Q: The target is a DUF5615 domain-containing protein from Gammaproteobacteria.

Target sequence: MLLIDENLSYKLAARLNNDFQDTVAVARLPSLGEGAPDTAVWEYAKEHGLTLLTKDKDFVDYWKRFGPPPKVIRLEIGNSRLQASEALVRNNKNLIFQFINTPQQGLLFLNGG

Starting antibody Fv, numbered sequentially along each chain: VH: EVQLVESGGGLVQPGKSLKLSCEASGFSVRFNEMHWVRQAPGRGLESVAYIFPLEDTTKYADAVKGRFTVSRDNAKNLLFLQMNILKSEDTAMYYCARLGDSSGYWGQGTMVTVSS VL: DIQMTQSPSSLPASLGDRVTINCQASQDISDDLNWYQQKPGKAPKLLIYYADSLADGVPSRFSGSGSGRDSSFTISSLESEDIGSYYCQQTYKNSSTFGPGTKLEIK

Predicted structure:
């Protein structure tokens, strides 16, 4: 369901898998891997019906230009640590599932308190 | 709940073939890194074959390359290991595993014995 | 072809001891290293992933550290239920190799 962008720790995908089963990290996909261009990540998520989880504002720009699919979840946590990113996603689990399953929604911002 | 159940093990003669199956529940094999890991009696763990999420990219240990094939049926949520040209060195407990996460899930294994 | 070694191969220890097991890779594997416990007759159980992250439901007396070629696994105070074999596994760049294992026994 979720594709975890490289600007988030690949440890995040491993930690989230208990809450968001079927979470995939870009770094663990052989056709992408570490250092994959944003265009490749975007097209991959589109092709496979995945929702992008990212801190990168560039994927918001992609969304504005090309529209969904894919859906994008942007984490607005400045210099976030793994624990903060994990907590933000976990604390918003129901909102994320609702977003993923709502056909008319394509962009979600999550920010820390 | 996550469960992995291997089947298809048994006693076979050298040079013969055997197909192992792993039935997964509680998650999708399509979205997960799936591994076959074996353990010969009294020996350590050895990676055998593995398949990556979403893509049909596979990798094999040198000892089984060209003889074993890992595959999956995403619709039935099954992982397979086709083992051809079996050798006595292939005698082991074979585990199906979902790896690359914070929990690490393993089945209980299926025993393969290759003996005359 | 990343080769893994472990030391020691066999480790007798007393209850309450601090136990350390070392794992070495033939090349830099970053933090792409896991530790597993296998009790006799059972499937392996993940203890540590990505070198230093504690797996879900694993007691805090277990820990891991290291990066690059050298990693270590520590039990801060050995308990009787910790008897078994311990394996490291490298997962660097879509590969997988297990170390040869360390058999932990109570004296």
């Amino acid at each position: 369901m979720l594709l975890i962008d490289e600007n988030l720790s690949y440890k995040l995908a491993a930690r989230l898998n208990n809450d968001f089963q079927d979470t995939v990290a870009v770094a663990r996909l052989p056709s992408l891997g570490e250092g994959a261009p944003d265009t490749a990540v975007w097209e991959y998520a589109k092709e496979h019906g995945l929702t992008l989880l990212t801190k990168d504002k560039d994927f918001v720009d992609y969304w504005k230009r090309f529209g969904p699919p894919p859906k994008v979840i942007r984490l607005e946590i400045g210099n976030s640590r793994l624990q903060a990113s994990e907590a933000l996603v976990r604390n918003n689990k129901n909102l994320i599932f609702q977003f993923i399953n709502t056909p008319q929604q394509g962009l979600l911002f999550l920010n820390g308190g | 709940e996550v469960q992995l159940v291997e089947s298809g093990g048994g006693l076979v003669q050298p040079g013969k073939s055997l197909k192992l199956s792993c039935e997964a529940s509680g998650f999708s094999v399509r979205f997960n890194e799936m591994h076959w890991v074996r353990q010969a009696p009294g020996r350590g763990l050895e990676s055998v074959a593995y398949i990556f999420p979403l893509e049909d990219t596979t990798k094999y240990a040198d000892a089984v390359k060209g003889r074993f094939t890992v595959s999956r049926d995403n619709a039935k949520n099954l992982l397979f290991l086709q083992m051809n040209i079996l050798k006595s060195e292939d005698t082991a407990m074979y585990y199906c595993a979902r790896l690359g996460d914070s929990s690490g899930y393993w089945g209980q294994g299926t025993m393969v014995t290759v003996s005359s | 072809d990343i080769q893994m070694t472990q030391s020691p191969s066999s480790l007798p220890a007393s209850l309450g001891d601090r136990v350390t097991i070392n794992c070495q890779a033939s090349q830099d594997i970053s933090d792409d290293l896991n530790w597993y416990q296998q009790k006799p007759g059972k499937a392996p159980k993940l203890l540590i992933y990505y070198a230093d992250s504690l797996a879900d439901g694993v007691p805090s007396r277990f820990s891991g550290s290291g990066s690059g070629r050298d990693s270590s696994f520590t039990i801060s105070s050995l308990e009787s239920e910790d008897i078994g074999s311990y394996y490291c596994q490298q997962t660097y760049k879509n590969s997988s190799t297990f170390g040869p294992g360390t058999k932990l026994e109570i004296k």

A: All structures and binding effects here come from computation, not measurement.

Q: What do heavy E55→D and D101→Y do?

A: Predicted binding is reduced. Heavy E55 hydrogen-bonds to target S31 and Y44, while the shorter aspartate reaches only S31. Heavy Y101 trades a hydrogen bond to target N17 for one to the T23 backbone. Lost reach may matter, but either edit could be responsible.

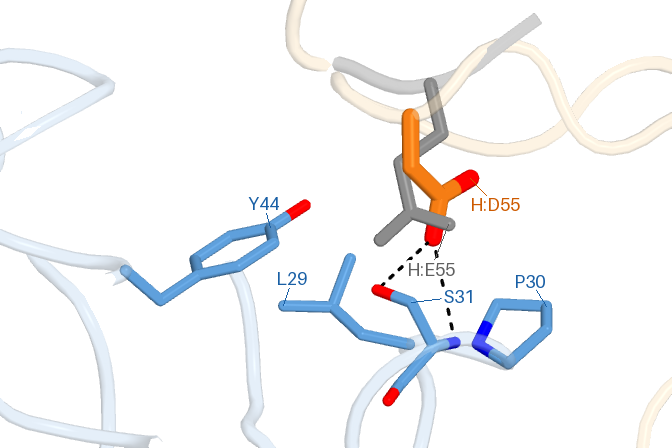
Heavy E55→D near target S31 and Y44, with the old side chain gray, the new one orange and the target blue. Here and below, any dashes link polar atoms that lie close in one sampled model; a bond that most other predictions lack is treated as absent in the text.

Q: What about heavy E33→S with R98→F?

A: They are expected to hurt badly. Serine cannot keep heavy E33's salt bridge to target R28. Heavy 98 only grazes target N17 either way, but nearby heavy S102 and S103 lose hydrogen bonds to target N18, suggesting a disturbed CDR-H3 loop.

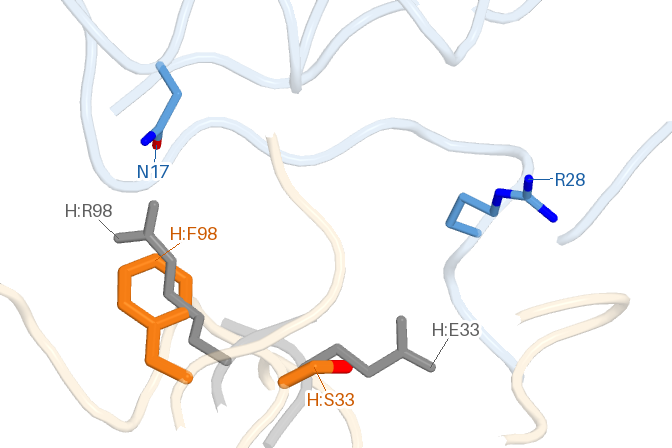
Heavy R98→F and E33→S with target N17 and R28.

Q: And heavy F52→Y with L54→F?

A: Predicted binding is sharply reduced. Heavy 52 still rests on target P30. Heavy L54 nestles against target V24, Y44 and L50, whereas phenylalanine leaves V24 and meets H48. A flat ring may fit this largely hydrophobic spot less well than a branched chain.

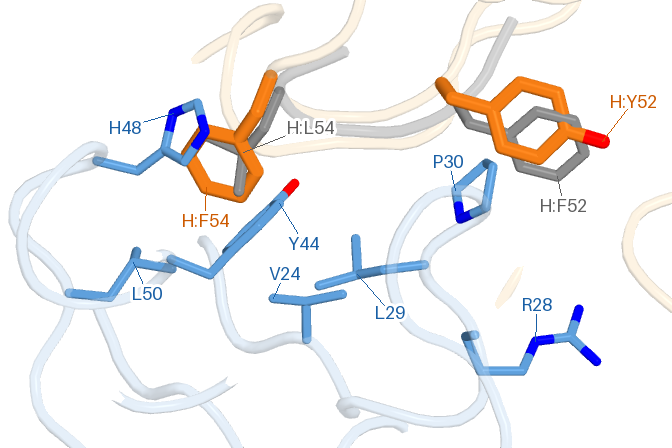
Heavy L54→F and F52→Y with target V24, P30, Y44, H48 and L50.

Q: How do heavy F27→V, heavy S103→N and light D56→E fare?

A: They are predicted to be tolerated, without a gain. Heavy 27 stays peripheral, and both polar replacements preserve hydrogen bonds to target N18. The starting design remains the best so far.

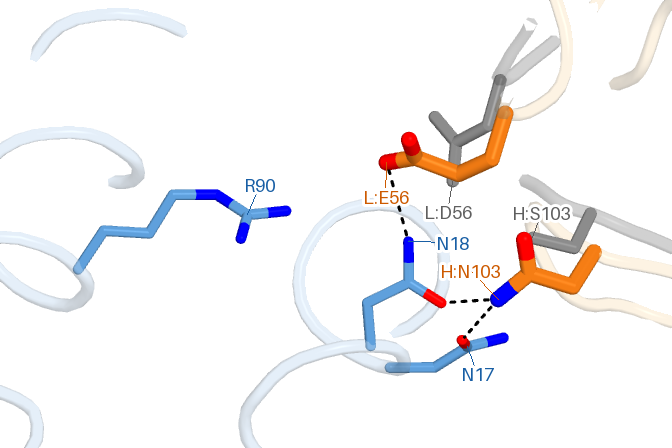
Light D56→E and heavy S103→N near target N17 and N18.

Q: What happens with heavy F31→M and S103→P?

A: Predicted binding is improved, and both are carried forward. Flexible heavy M31 keeps phenylalanine's contacts with target D22 and L50, exchanging V24 for M1. Proline gives up the hydrogen bond to target N18, but heavy R98 now bonds to N17, and heavy R30 to the target H48 backbone. Proline may favor a useful loop shape, though its contribution is not isolated.

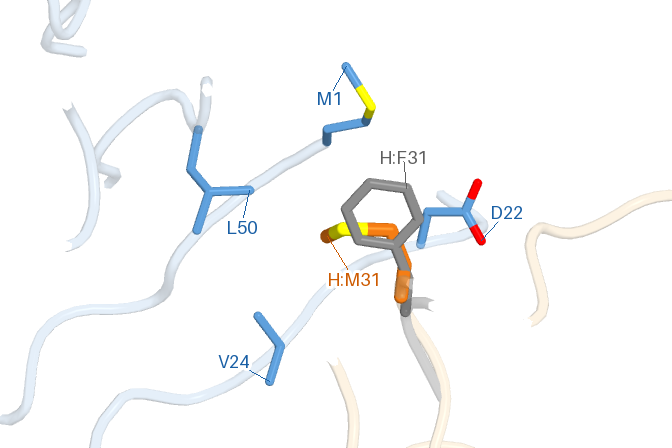
Heavy F31→M with target M1, D22, V24 and L50.

Q: On that design, what about heavy D101→N and light Y50→F?

A: These are expected to help, giving a new best design so far. Heavy N101 loses aspartate's salt bridge to target R28 but still lies against it, and gains a backbone hydrogen bond with A14. Light F50 covers target Y10, K11 and A14 as tyrosine did, so the hydroxyl appears dispensable.

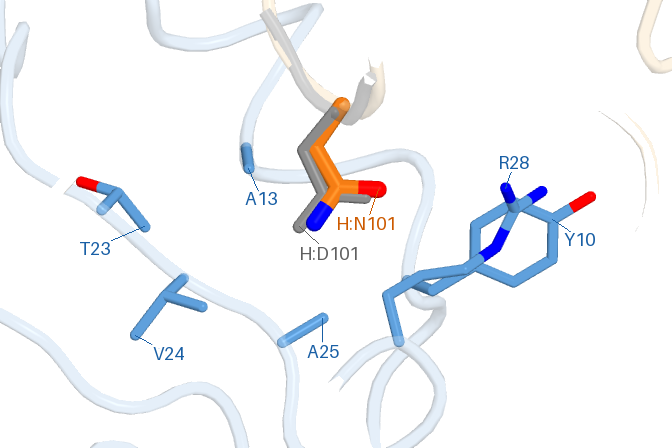
Heavy D101→N near target A25 and R28.

Q: What comes of light D32→E, S53→F and K93→P?

A: Predicted binding is essentially unchanged, so none is kept. Light E32 preserves aspartate's hydrogen bond to target Y10 and salt bridge to R28. Light F53 adds packing against target K11, R15 and L82, while light P93 makes no lasting contact.

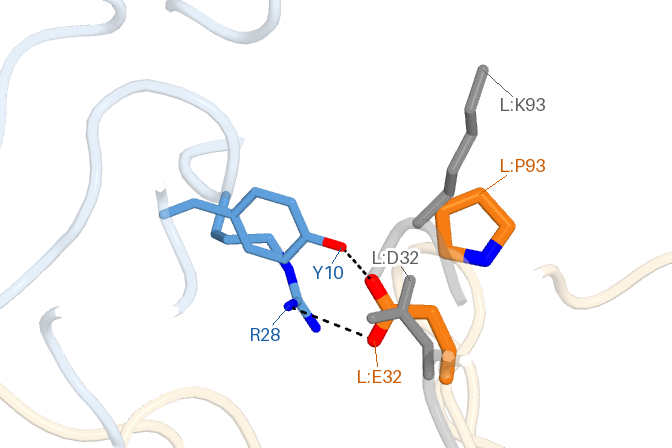
Light D32→E and K93→P with target Y10 and R28.

Q: And light S53→F alongside heavy T57→K and light S30→G?

A: The set is predicted to be neutral. Light F53 reaches target R15 and L82, heavy 57 stays against target P30, and light 30 remains unengaged. Added contact does not guarantee a predicted gain.

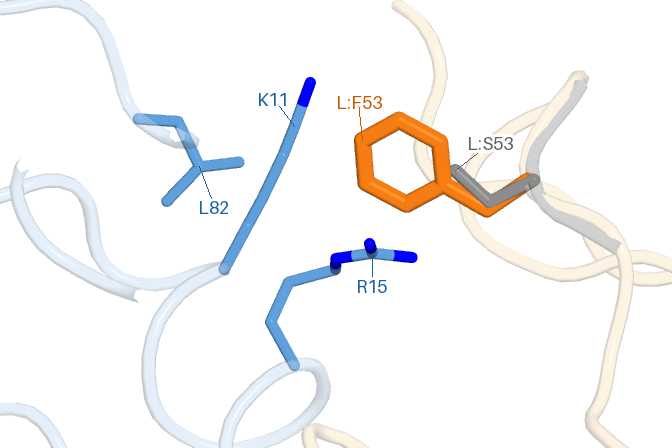
Light S53→F with target K11, R15 and L82.

Q: What about heavy R98→S with light D32→W and N94→D?

A: They are predicted to diminish binding. Heavy S98 loses arginine's hydrogen bonds to target N17 and Q21. Light W32 touches target Y10 and R28 but lacks aspartate's hydrogen bond and salt bridge. Either polar loss could matter, while light 94 has little contact before or after.

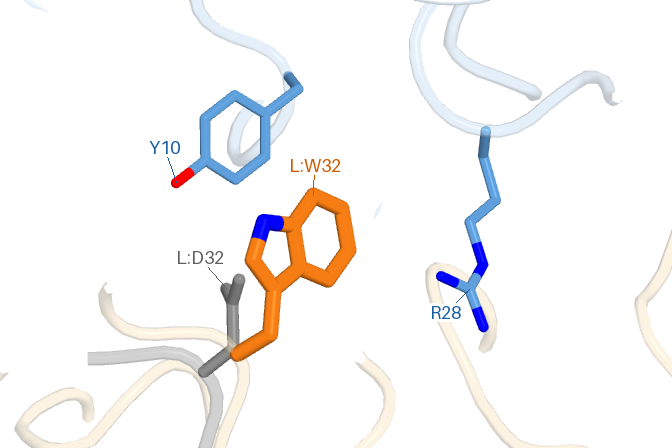
Light D32→W with target Y10 and R28.

Q: What do light D32→E and K93→P do by themselves?

A: Predicted binding stays about level. Glutamate again maintains the links to target Y10 and R28, suggesting either acid serves. Light P93 loses only a glancing contact with R28.

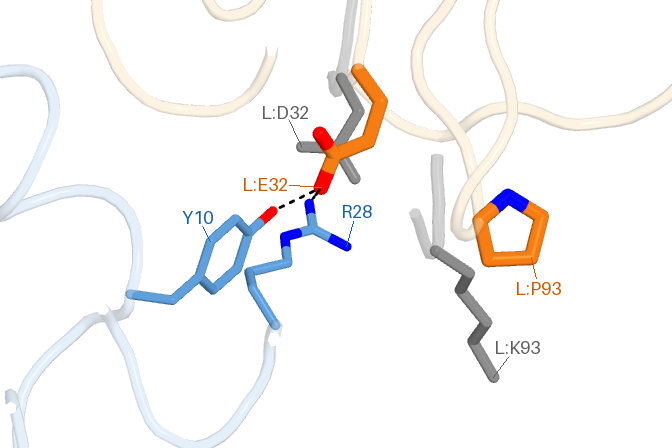
Light D32→E and K93→P beside target Y10 and R28.

Q: And light S53→F, T91→F and K93→P together?

A: The combination is predicted to be advantageous and becomes the best design so far. Light F53 lies across target K11, R15 and L82, whose long side chains offer nonpolar surface. Light 91 loses its backbone hydrogen bond to target R28, but light P93 now packs there. Since the edits at 53 and 93 appeared in neutral designs, light F91 may help position them, although it is never tested alone.

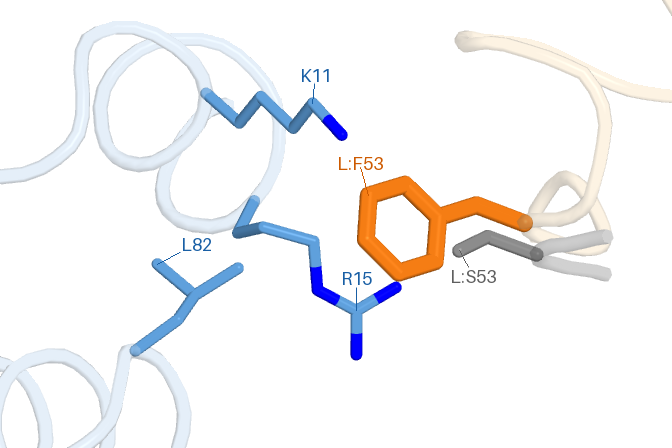
Light S53→F beside target K11, R15 and L82.

Q: From there, what about heavy L54→N and light Y49→F?

A: They are predicted to be very damaging. Heavy N54 hydrogen-bonds to target Y44 and H48 but abandons leucine's packing on V24 and L50. Light F49 lacks the hydroxyl that bonded to target R15. The new polar contacts apparently cannot compensate.

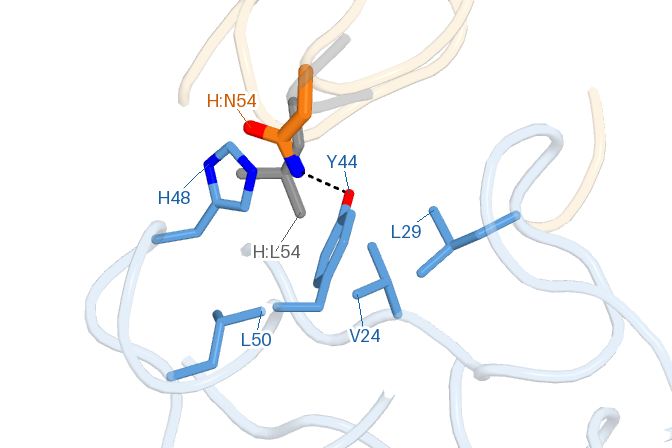
Heavy L54→N with target V24, Y44, H48 and L50.

Q: And heavy L54→Y with light F50→R?

A: Predicted binding falls steeply, and the antibody shifts on the target. Heavy Y54 keeps leucine's partners and bonds to the target M1 and D22 backbones, but heavy M31 loses target V24 and L50. Light R50 replaces packing on target Y10, K11 and A14 with a positive charge near R15. Crowding and repulsion are both plausible causes.

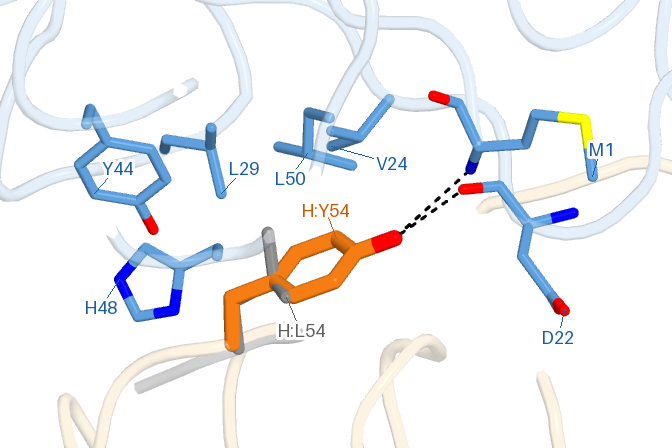
Heavy L54→Y with target M1, D22, V24, Y44, H48 and L50.

Q: What do heavy G26→L, R98→F and S102→N do?

A: They are expected to hurt. Heavy L26 stays marginal and heavy N102 gains contact with target N17. However, heavy F98 loses the hydrogen bonds to target N17 and Q21, and heavy P103 loses its packing on target A14 and N17. Removing arginine probably contributes.

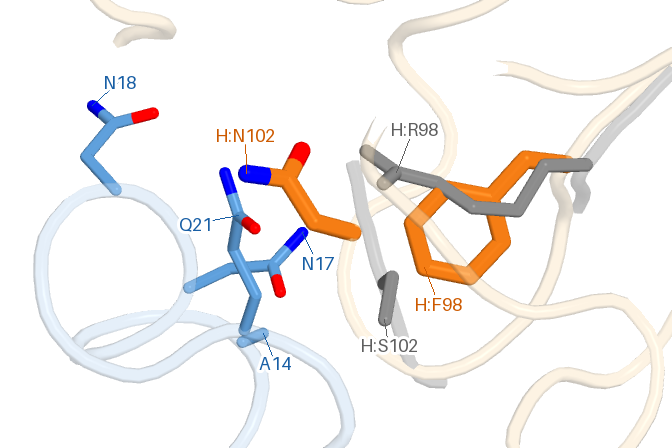
Heavy S102→N and R98→F with target A14, N17 and Q21.

Q: What about reverting with heavy M31→F and light F53→S, plus light N94→D?

A: Predicted binding is reduced. Heavy F31 misses target V24, which methionine now reaches. Light S53 gives up the ring's packing on target K11, R15 and L82, and light Y49 also loses R15. Light 94 remains unengaged, so the reversions are the likelier causes.

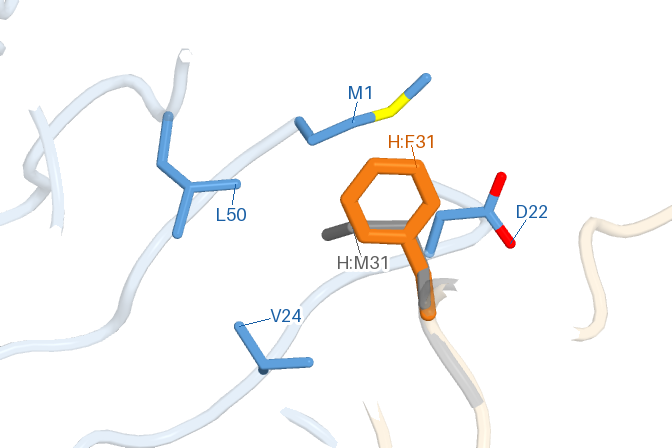
Heavy M31→F with target M1, D22, V24 and L50.

Q: And heavy S28→D with S102→N?

A: These are predicted to be tolerated, but are not kept. Heavy 28 retains its backbone hydrogen bond to target D22, despite bringing a like charge close. Heavy N102 adds a bond to the target T23 backbone, possibly offsetting that repulsion.

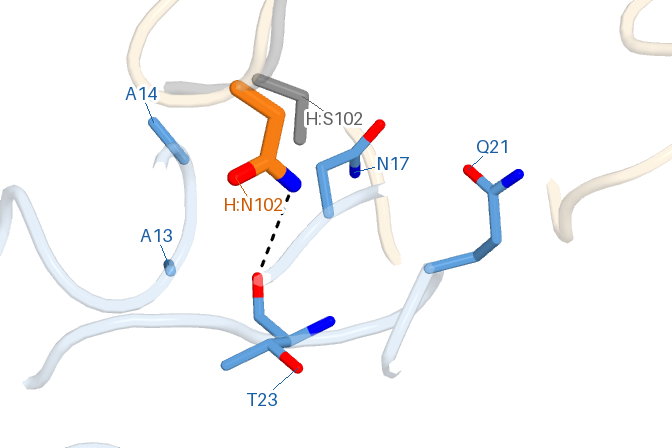
Heavy S102→N near target N17 and T23.

Q: What about heavy R98→Q, heavy P103→I and light F53→N?

A: They are predicted to diminish binding greatly. Heavy Q98 loses the hydrogen bonds to target N17 and Q21, and heavy I103 keeps N17 but leaves A14. Light N53 swaps broad packing for a hydrogen bond to target R15, while light Y49 loses its own. The blame cannot be divided.

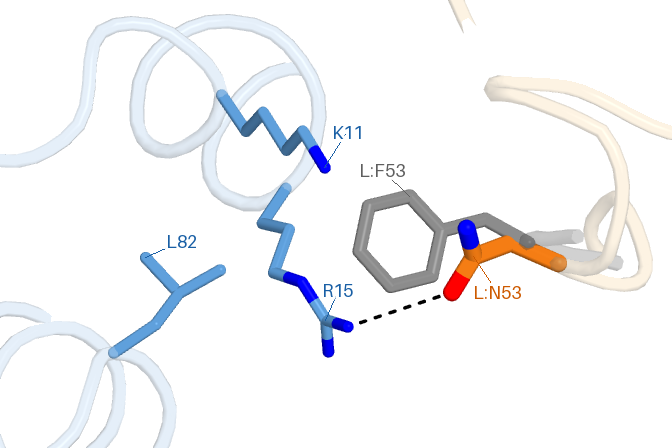
Light F53→N with target K11, R15 and L82.

Q: Which design is best overall?

A: The one carrying heavy F31→M, D101→N and S103→P with light Y50→F, S53→F, T91→F and K93→P. Its predicted binding is much improved over the start, and its interface is modelled with confidence.

Its sequence: VH: EVQLVESGGGLVQPGKSLKLSCEASGFSVRMNEMHWVRQAPGRGLESVAYIFPLEDTTKYADAVKGRFTVSRDNAKNLLFLQMNILKSEDTAMYYCARLGNSPGYWGQGTMVTVSS VL: DIQMTQSPSSLPASLGDRVTINCQASQDISDDLNWYQQKPGKAPKLLIYFADFLADGVPSRFSGSGSGRDSSFTISSLESEDIGSYYCQQFYPNSSTFGPGTKLEIK

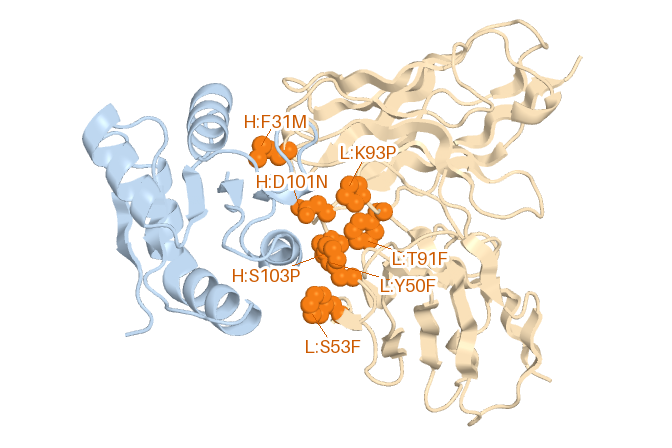
The final complex, with the target pale blue, the binder pale orange and changed side chains as orange spheres.

Q: What does this target want from a binder?

A: The predictions favor nonpolar packing bordered by well-placed polar groups, though edits always came in combination. Around target V24, Y44 and L50, they favor leucine at heavy 54, methionine at heavy 31 and glutamate's reach at heavy 55. Target N17 and Q21 suit arginine at heavy 98, with proline at heavy 103 against A14 and N17.

The target helix bearing Y10, K11, A14 and R15 suits aromatic rings at light 49, 50 and 53, with an acid at light 31 for K11. Target R28 suits an acid at light 32 and proline at light 93, accompanied by phenylalanine at light 91.

The predictions argue against aromatic or polar replacements for heavy L54, shortening heavy E55, removing heavy R98, and placing positive charge at light 50, near target R15.